# Shaping a nanobody against ArsD

A proline at the start of a helix marks this binding site on ArsD, a bacterial metallochaperone that delivers arsenite to an efflux pump. Every structure and binding outcome here comes from computation, with nothing measured in the laboratory.

Target sequence: MKTIEIFDPSLCCSTGVCGPSVDTDLMRIASSLDKLKKQGAIILRHNLNTEPQAYIDHPLVNEQLTKFGVDILPITVVDGEIVLTKKYPTDAQLENWTGLTI

Starting nanobody: EVQLVESGGGLVQPGGSLRLSCTASGMKSDSNIMGWYRQAPGNQRELAATINSDDIIDYADSVKGRFTISRDKNTVYLQMNSLKPEDTAVYYCHLVIFGRGIPLTGYWGQGTQVTVSS

Co-folded model of the target and the binder:
Amino acid sequence: MKTIEIFDPSLCCSTGVCGPSVDTDLMRIASSLDKLKKQGAIILRHNLNTEPQAYIDHPLVNEQLTKFGVDILPITVVDGEIVLTKKYPTDAQLENWTGLTI
Amino acid sequence: EVQLVESGGGLVQPGGSLRLSCTASGMKSDSNIMGWYRQAPGNQRELAATINSDDIIDYADSVKGRFTISRDKNTVYLQMNSLKPEDTAVYYCHLVIFGRGIPLTGYWGQGTQVTVSS
Repeated sequence: MKTIEIFDPSLCCSTGVCGPSVDTDLMRIASSLDKLKKQGAIILRHNLNTEPQAYIDHPLVNEQLTKFGVDILPITVVDGEIVLTKKYPTDAQLENWTGLTI
Repeated sequence: EVQLVESGGGLVQPGGSLRLSCTASGMKSDSNIMGWYRQAPGNQRELAATINSDDIIDYADSVKGRFTISRDKNTVYLQMNSLKPEDTAVYYCHLVIFGRGIPLTGYWGQGTQVTVSS
């Protein structure tokens, strides 16, 4: 089973429900990742405001940030390789990487 | 050269209080995050609290309502109230300097021991 890491931009919360507006894609990705974690998927999620060291310590993520700035976020890493930038993965992509059904 | 100097750890009974401080000497950053992480024996280092240059604060759920982070320029404080044995750990000061919105460099203090025991 593959390890999925998502490097978020600075968020007040990962669900997208923490201000006057609602981000439905953040709500979807949070729900989908939770369903996969409950089935045993290994999923790590990082927030730039609370875990900035993780973005320095990951050489591929750090390179992307240095070259393109924060607009490259979010970044999805699967088994140590960047597979997606600027967007959250779709449910189909998540199912393909984990072999699980959302 | 940036150096982090921590102080304020010690031994305290359950329900007691401690105040940690950390000064980032040599720092000249307008955009940074300072904070406190902790590591109990056998565990990974975990976030306790952070505060950025705009005074935006975040706490780990395990310490909300009991710990208060505050900041005066290059010095960050952690007021720890209602301490429990589970709070026993080495507490590390952490600094990340940002440039143009991206994190550039991180620094760790040497750590200060906090022990909560009867």

Residues are numbered sequentially along each chain, without an antibody numbering scheme. The proline, target P52, initially lies against binder I33 in CDR1 and V96 and F98 in CDR3. Each design is made from the best design so far and compared with it.

## CDR3 and the patch around target P52

What happens with I102->Y and T105->F in CDR3?

The design is predicted to bind much more weakly and is dropped. Binder I102 rests on target L65 and G69, while T105 grazes target I56. The aromatic replacements may be too bulky, but the variant has no reliable placement to confirm this.

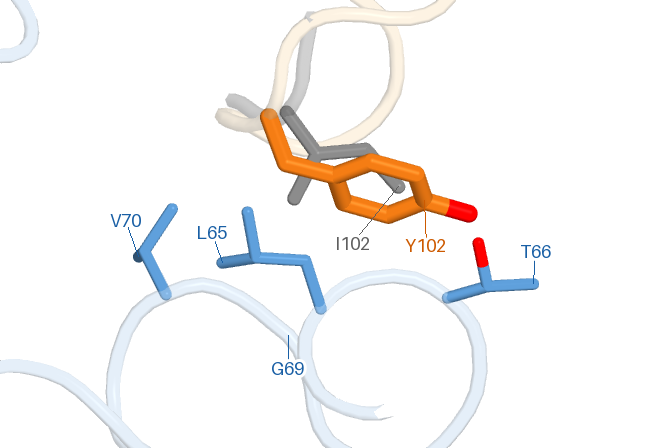
I102->Y near target L65, T66, G69 and V70, with the old side chain gray, the new one orange and target residues blue. Only one of the repeated predictions is pictured each time, with dashes for its possible hydrogen bonds; the text follows the consensus of the predictions, so the two can differ.

How do V96->F and L104->V fare?

Predicted binding is about the same, so the starting design stays. Binder F96 reaches beyond target P52 to L48 and I56, and V104 meets target I56, N62 and L65. However, the binder shifts and loses hydrogen bonds to target T50 and Q53, which may cancel the added packing.

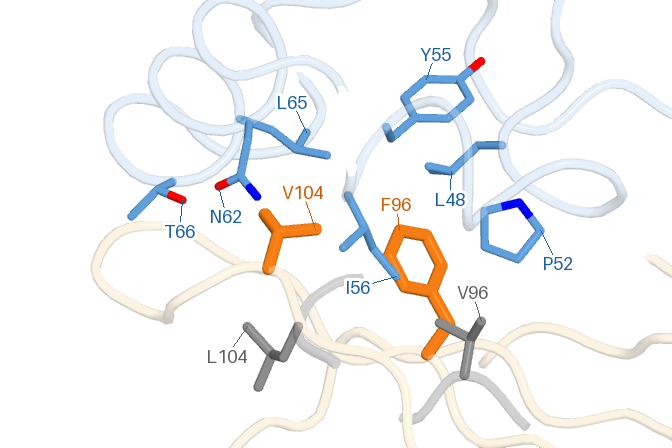
V96->F and L104->V among target L48, P52, I56, N62 and L65.

What about I33->A with F98->L?

These swaps are predicted to diminish binding and are discarded. Binder I33 originally covers target N49 and P52, and F98 covers L48 and P52. Shrinking both plausibly leaves this patch underfilled, though the new contacts are uncertain.

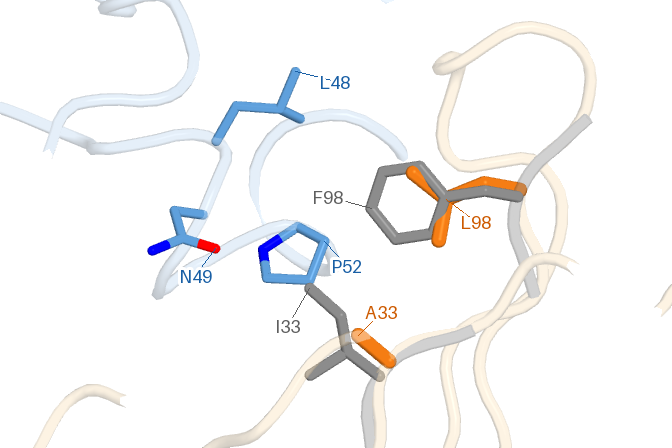
I33->A and F98->L beside target L48, N49 and P52.

And if the same positions take I33->H and F98->N?

This pair is also computed to be unfavorable, and the model settles on no clear arrangement. Polar side chains are probably poor substitutes for the nonpolar cover over target L48 and P52.

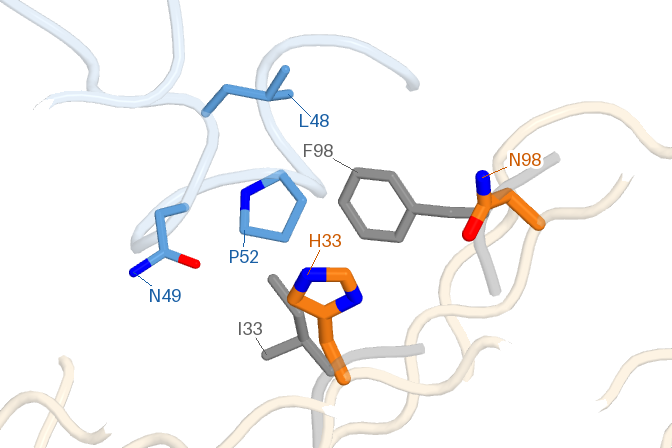
I33->H and F98->N overlaid on the earlier pose, near target L48, N49 and P52.

What do D58->Y in CDR2 and H94->T in CDR3 do?

Computed binding hardly moves, and neither is kept. Binder Y58 lies on target T50 as the aspartate does, while the shorter T94 gives up histidine's hydrogen bond to target Q53. Binder Y37 also loses its bond to the target T50 backbone, but new packing by binder L47 and V96 may compensate.

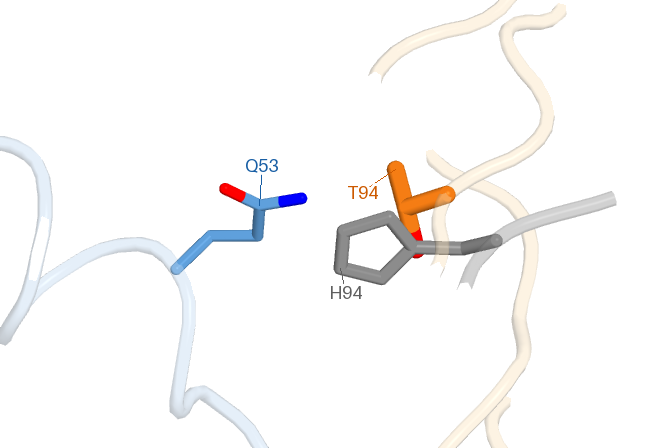
H94->T beside target Q53.

How does CDR3 respond to V96->S and G101->V?

The design is predicted to bind far more weakly, with no dependable pose. Serine offers less nonpolar surface to target P52. Valine may also restrict the loop where glycine skims target L48 and V70, so either swap could be responsible.

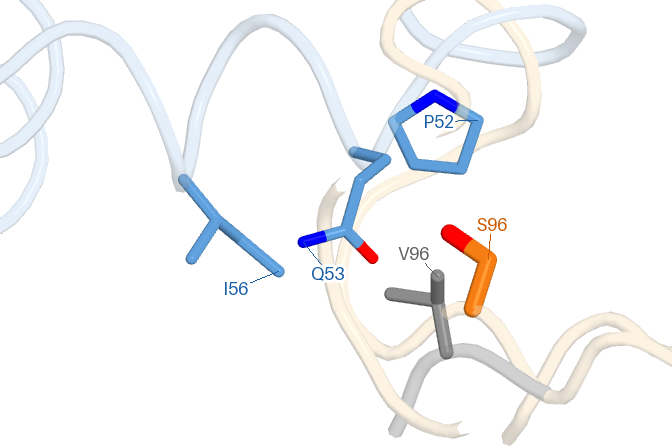
V96->S overlaid on the earlier pose, near target P52, Q53 and I56.

What follows from V96->Q with L104->V?

The pair is computed to be roughly neutral and is not carried forward. The binder docks differently: residue 96 leaves target P52 for V70, and residue 104 loses its light touch on target I56. The result therefore says little about how glutamine would suit the original site.

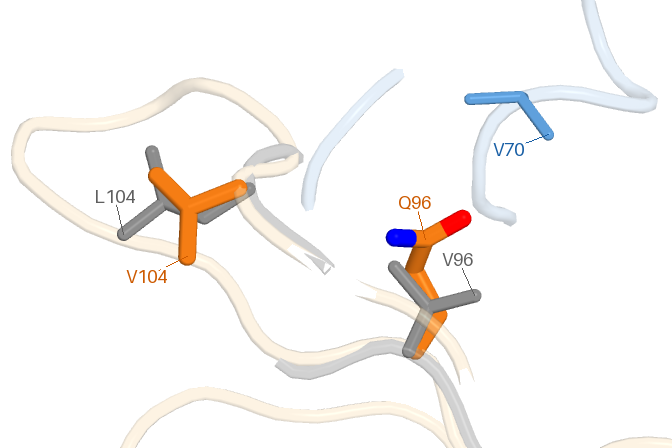
V96->Q and L104->V near target V70, with the old binder overlaid on the new pose.

What if CDR3 takes two methionines, I102->M and L104->M?

They are predicted to diminish binding. The branched originals sit against target L65 and G69 and, lightly, target I56. Methionine is also nonpolar but more flexible, which might loosen the fit, although no trustworthy structure emerges.

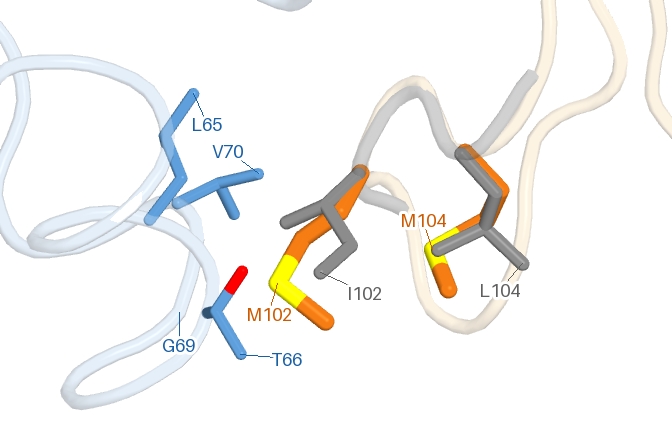
I102->M and L104->M near target L65, T66, G69 and V70.

How does I33->H fare alongside I102->P?

The combination is computed to be strongly unfavorable, leaving the starting design in place. It removes one isoleucine from target N49 and P52 and another from L65 and G69. The new contacts are unresolved, but proline could also distort the CDR3 backbone.

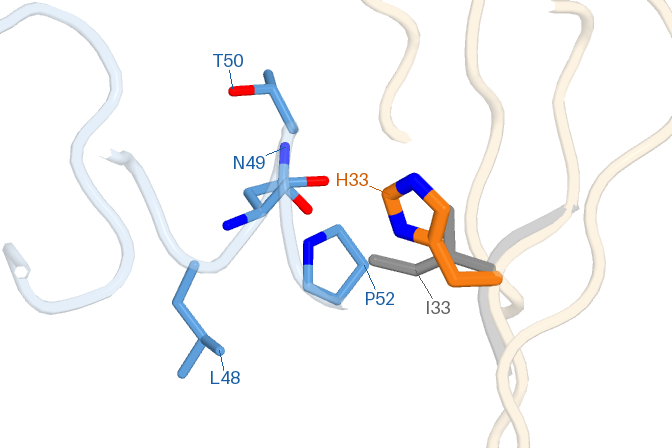
I33->H overlaid on the earlier pose, near target L48, N49, T50 and P52.

## CDR2 and the flanks of CDR3

What comes of S53->Y in CDR2 and G106->D in CDR3?

This design is predicted to bind much more tightly and becomes the best design so far. Binder D106 packs against target I56, which glycine only brushes, and Y53 just reaches target V70, whereas serine has no steady partner.

The binder shifts, gaining a hydrogen bond from its N52 to target S10 and packing against target L48 and T50, while losing hydrogen bonds to target T50 and Q53. The gain may reflect this reseating, and neither swap can be credited alone.

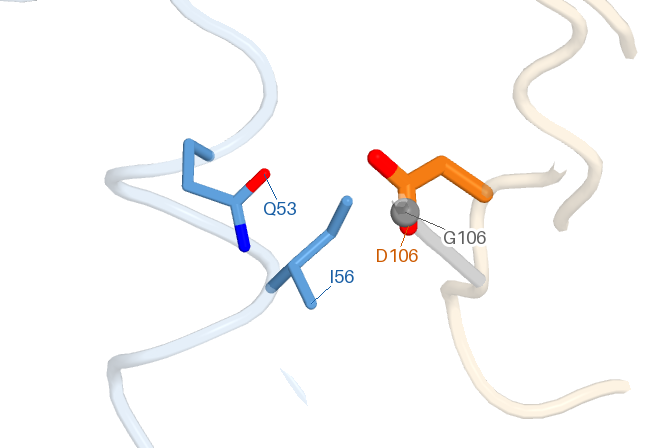
G106->D beside target Q53 and I56.

On this new background, what do binder T50->Q and V96->D do?

They are predicted to diminish binding sharply and are dropped. Binder T50 lightly touches target N49, and V96 sits on target P52. Burying a charge against proline's nonpolar ring is likely costly, though the variant cannot be placed with confidence.

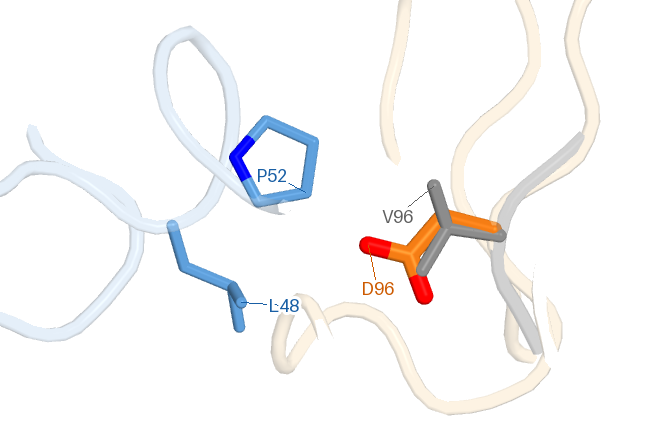
V96->D overlaid on the earlier pose, near target L48 and P52.

What is the effect of Y53->R and R100->T?

Predicted binding is essentially unchanged, and neither swap is kept. Binder residue 53 loses its faint contact with target V70, while T100 skims target T66 through G69 much as arginine does. Both positions seem peripheral, which could explain their tolerance.

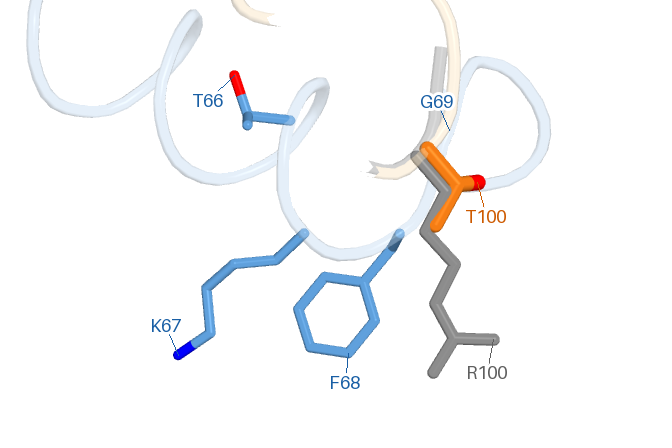
R100->T along target T66, K67, F68 and G69.

How do I33->Y and D58->P turn out?

The design is predicted to bind much more weakly and is set aside. Binder Y33 keeps target L48, adds N49 and hydrogen-bonds to S10. Proline, however, cannot supply aspartate's hydrogen bond to target N49. Binder N52 also loses its bond to N49, and F98 leaves target L48, losses that may outweigh the tyrosine's new contacts.

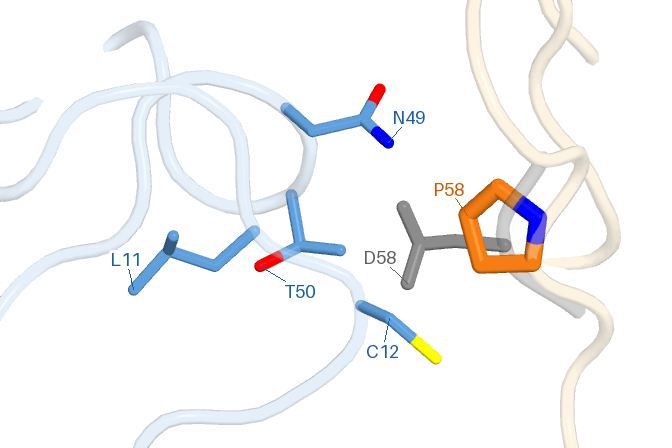
D58->P near target L11, C12, N49 and T50.

## CDR1 and CDR3 along the target helices

What happens with L104->Y and T105->A?

These swaps are computed to be highly unfavorable and are discarded. In the best design so far, binder L104 nestles against target Y55 and I56 and its backbone hydrogen-bonds to N62, while T105 makes only glancing contact. Tyrosine may not fit leucine's space, but there is no reliable structure to check.

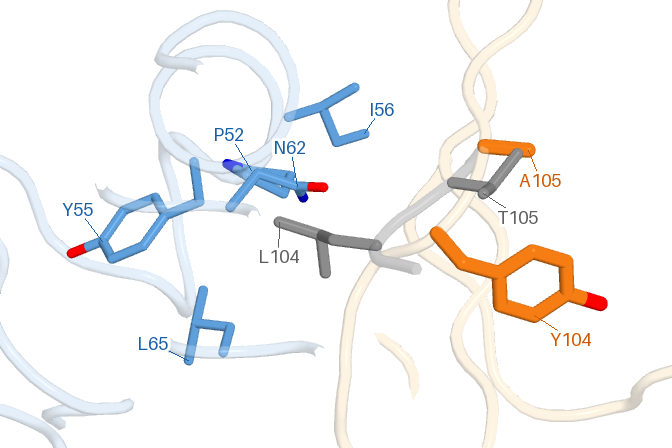
L104->Y and T105->A near target Y55, I56, N62 and L65.

What about N32->F together with F98->L?

The pair is predicted to boost binding, and both swaps carry forward. Binder L98 retains phenylalanine's contacts with target L48 and V70, and residue 32 has no steady target contact before or after. Binder I33 gains target N49, and L104 gains N62 and L65, although P103 loses T66. The benefit may be indirect, since contacts at the swapped positions do not explain it.

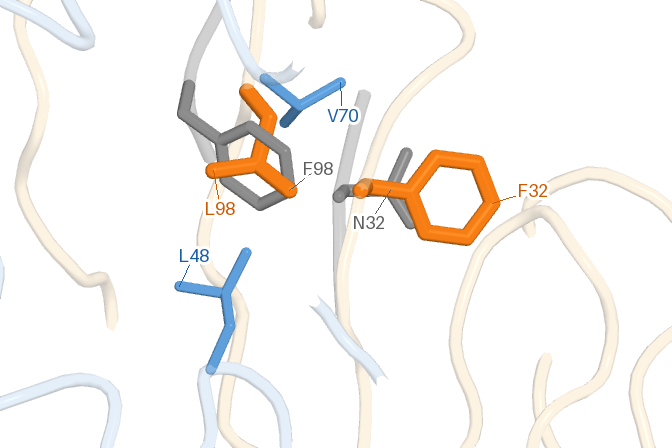
F98->L and N32->F, with target L48 and V70.

How do S31->I and D106->I fare?

The design is predicted to bind more tightly, and both swaps are kept. Binder I106 spans target P52, Q53 and I56, where aspartate meets only I56, suggesting that a branched nonpolar side chain suits this helix face. Binder I31 newly brushes target V70 and may contribute too. Elsewhere, the binder's own I56 gains target L11 and C12, while L104 loses target Y55 and N62.

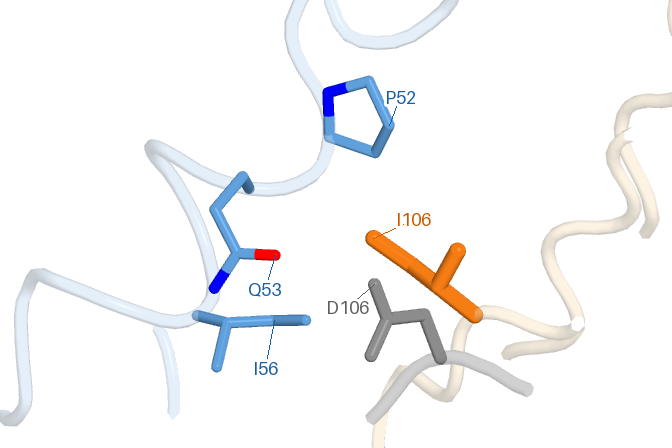
D106->I against target P52, Q53 and I56.

## The whole interface

The best design overall carries S31->I, N32->F, S53->Y, F98->L and G106->I. It is predicted to bind much more tightly than the starting nanobody, with a confidently modelled interface.

Final sequence: EVQLVESGGGLVQPGGSLRLSCTASGMKSDIFIMGWYRQAPGNQRELAATINYDDIIDYADSVKGRFTISRDKNTVYLQMNSLKPEDTAVYYCHLVILGRGIPLTIYWGQGTQVTVSS

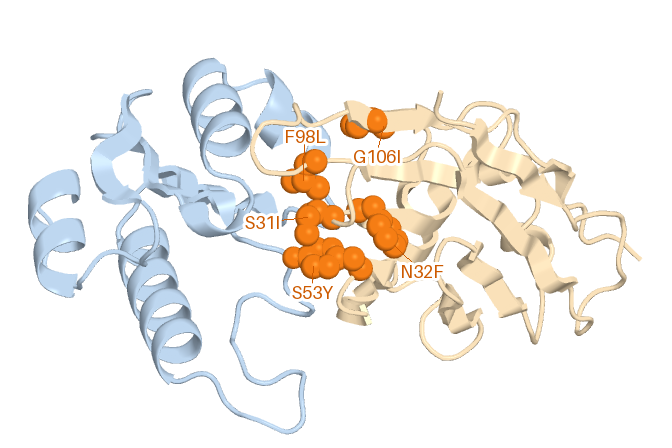
The final complex, with the target pale blue, the binder pale orange and side chains that differ from the start as orange spheres.

What does ArsD want from a binder?

The predictions favor medium-sized nonpolar side chains over the target's L48, P52 and I56. Binder I33 and L98 cover L48, V96 and I106 cover P52, and L104 joins I106 on target I56. They also favor hydrogen bonds around this core: binder N52 to target S10, binder D58 to target N49, and the binder G101 backbone to that of target T66.

Because the swaps come in pairs, lessons about single positions remain tentative. The predictions favor keeping isoleucine at binder positions 33 and 102, where every replacement belongs to a design expected to bind more weakly. They disfavor designs with serine or aspartate at 96, asparagine at 98, proline at 58, valine at 101, or methionine or tyrosine at 104. Positions 53 and 100 appear to leave more freedom.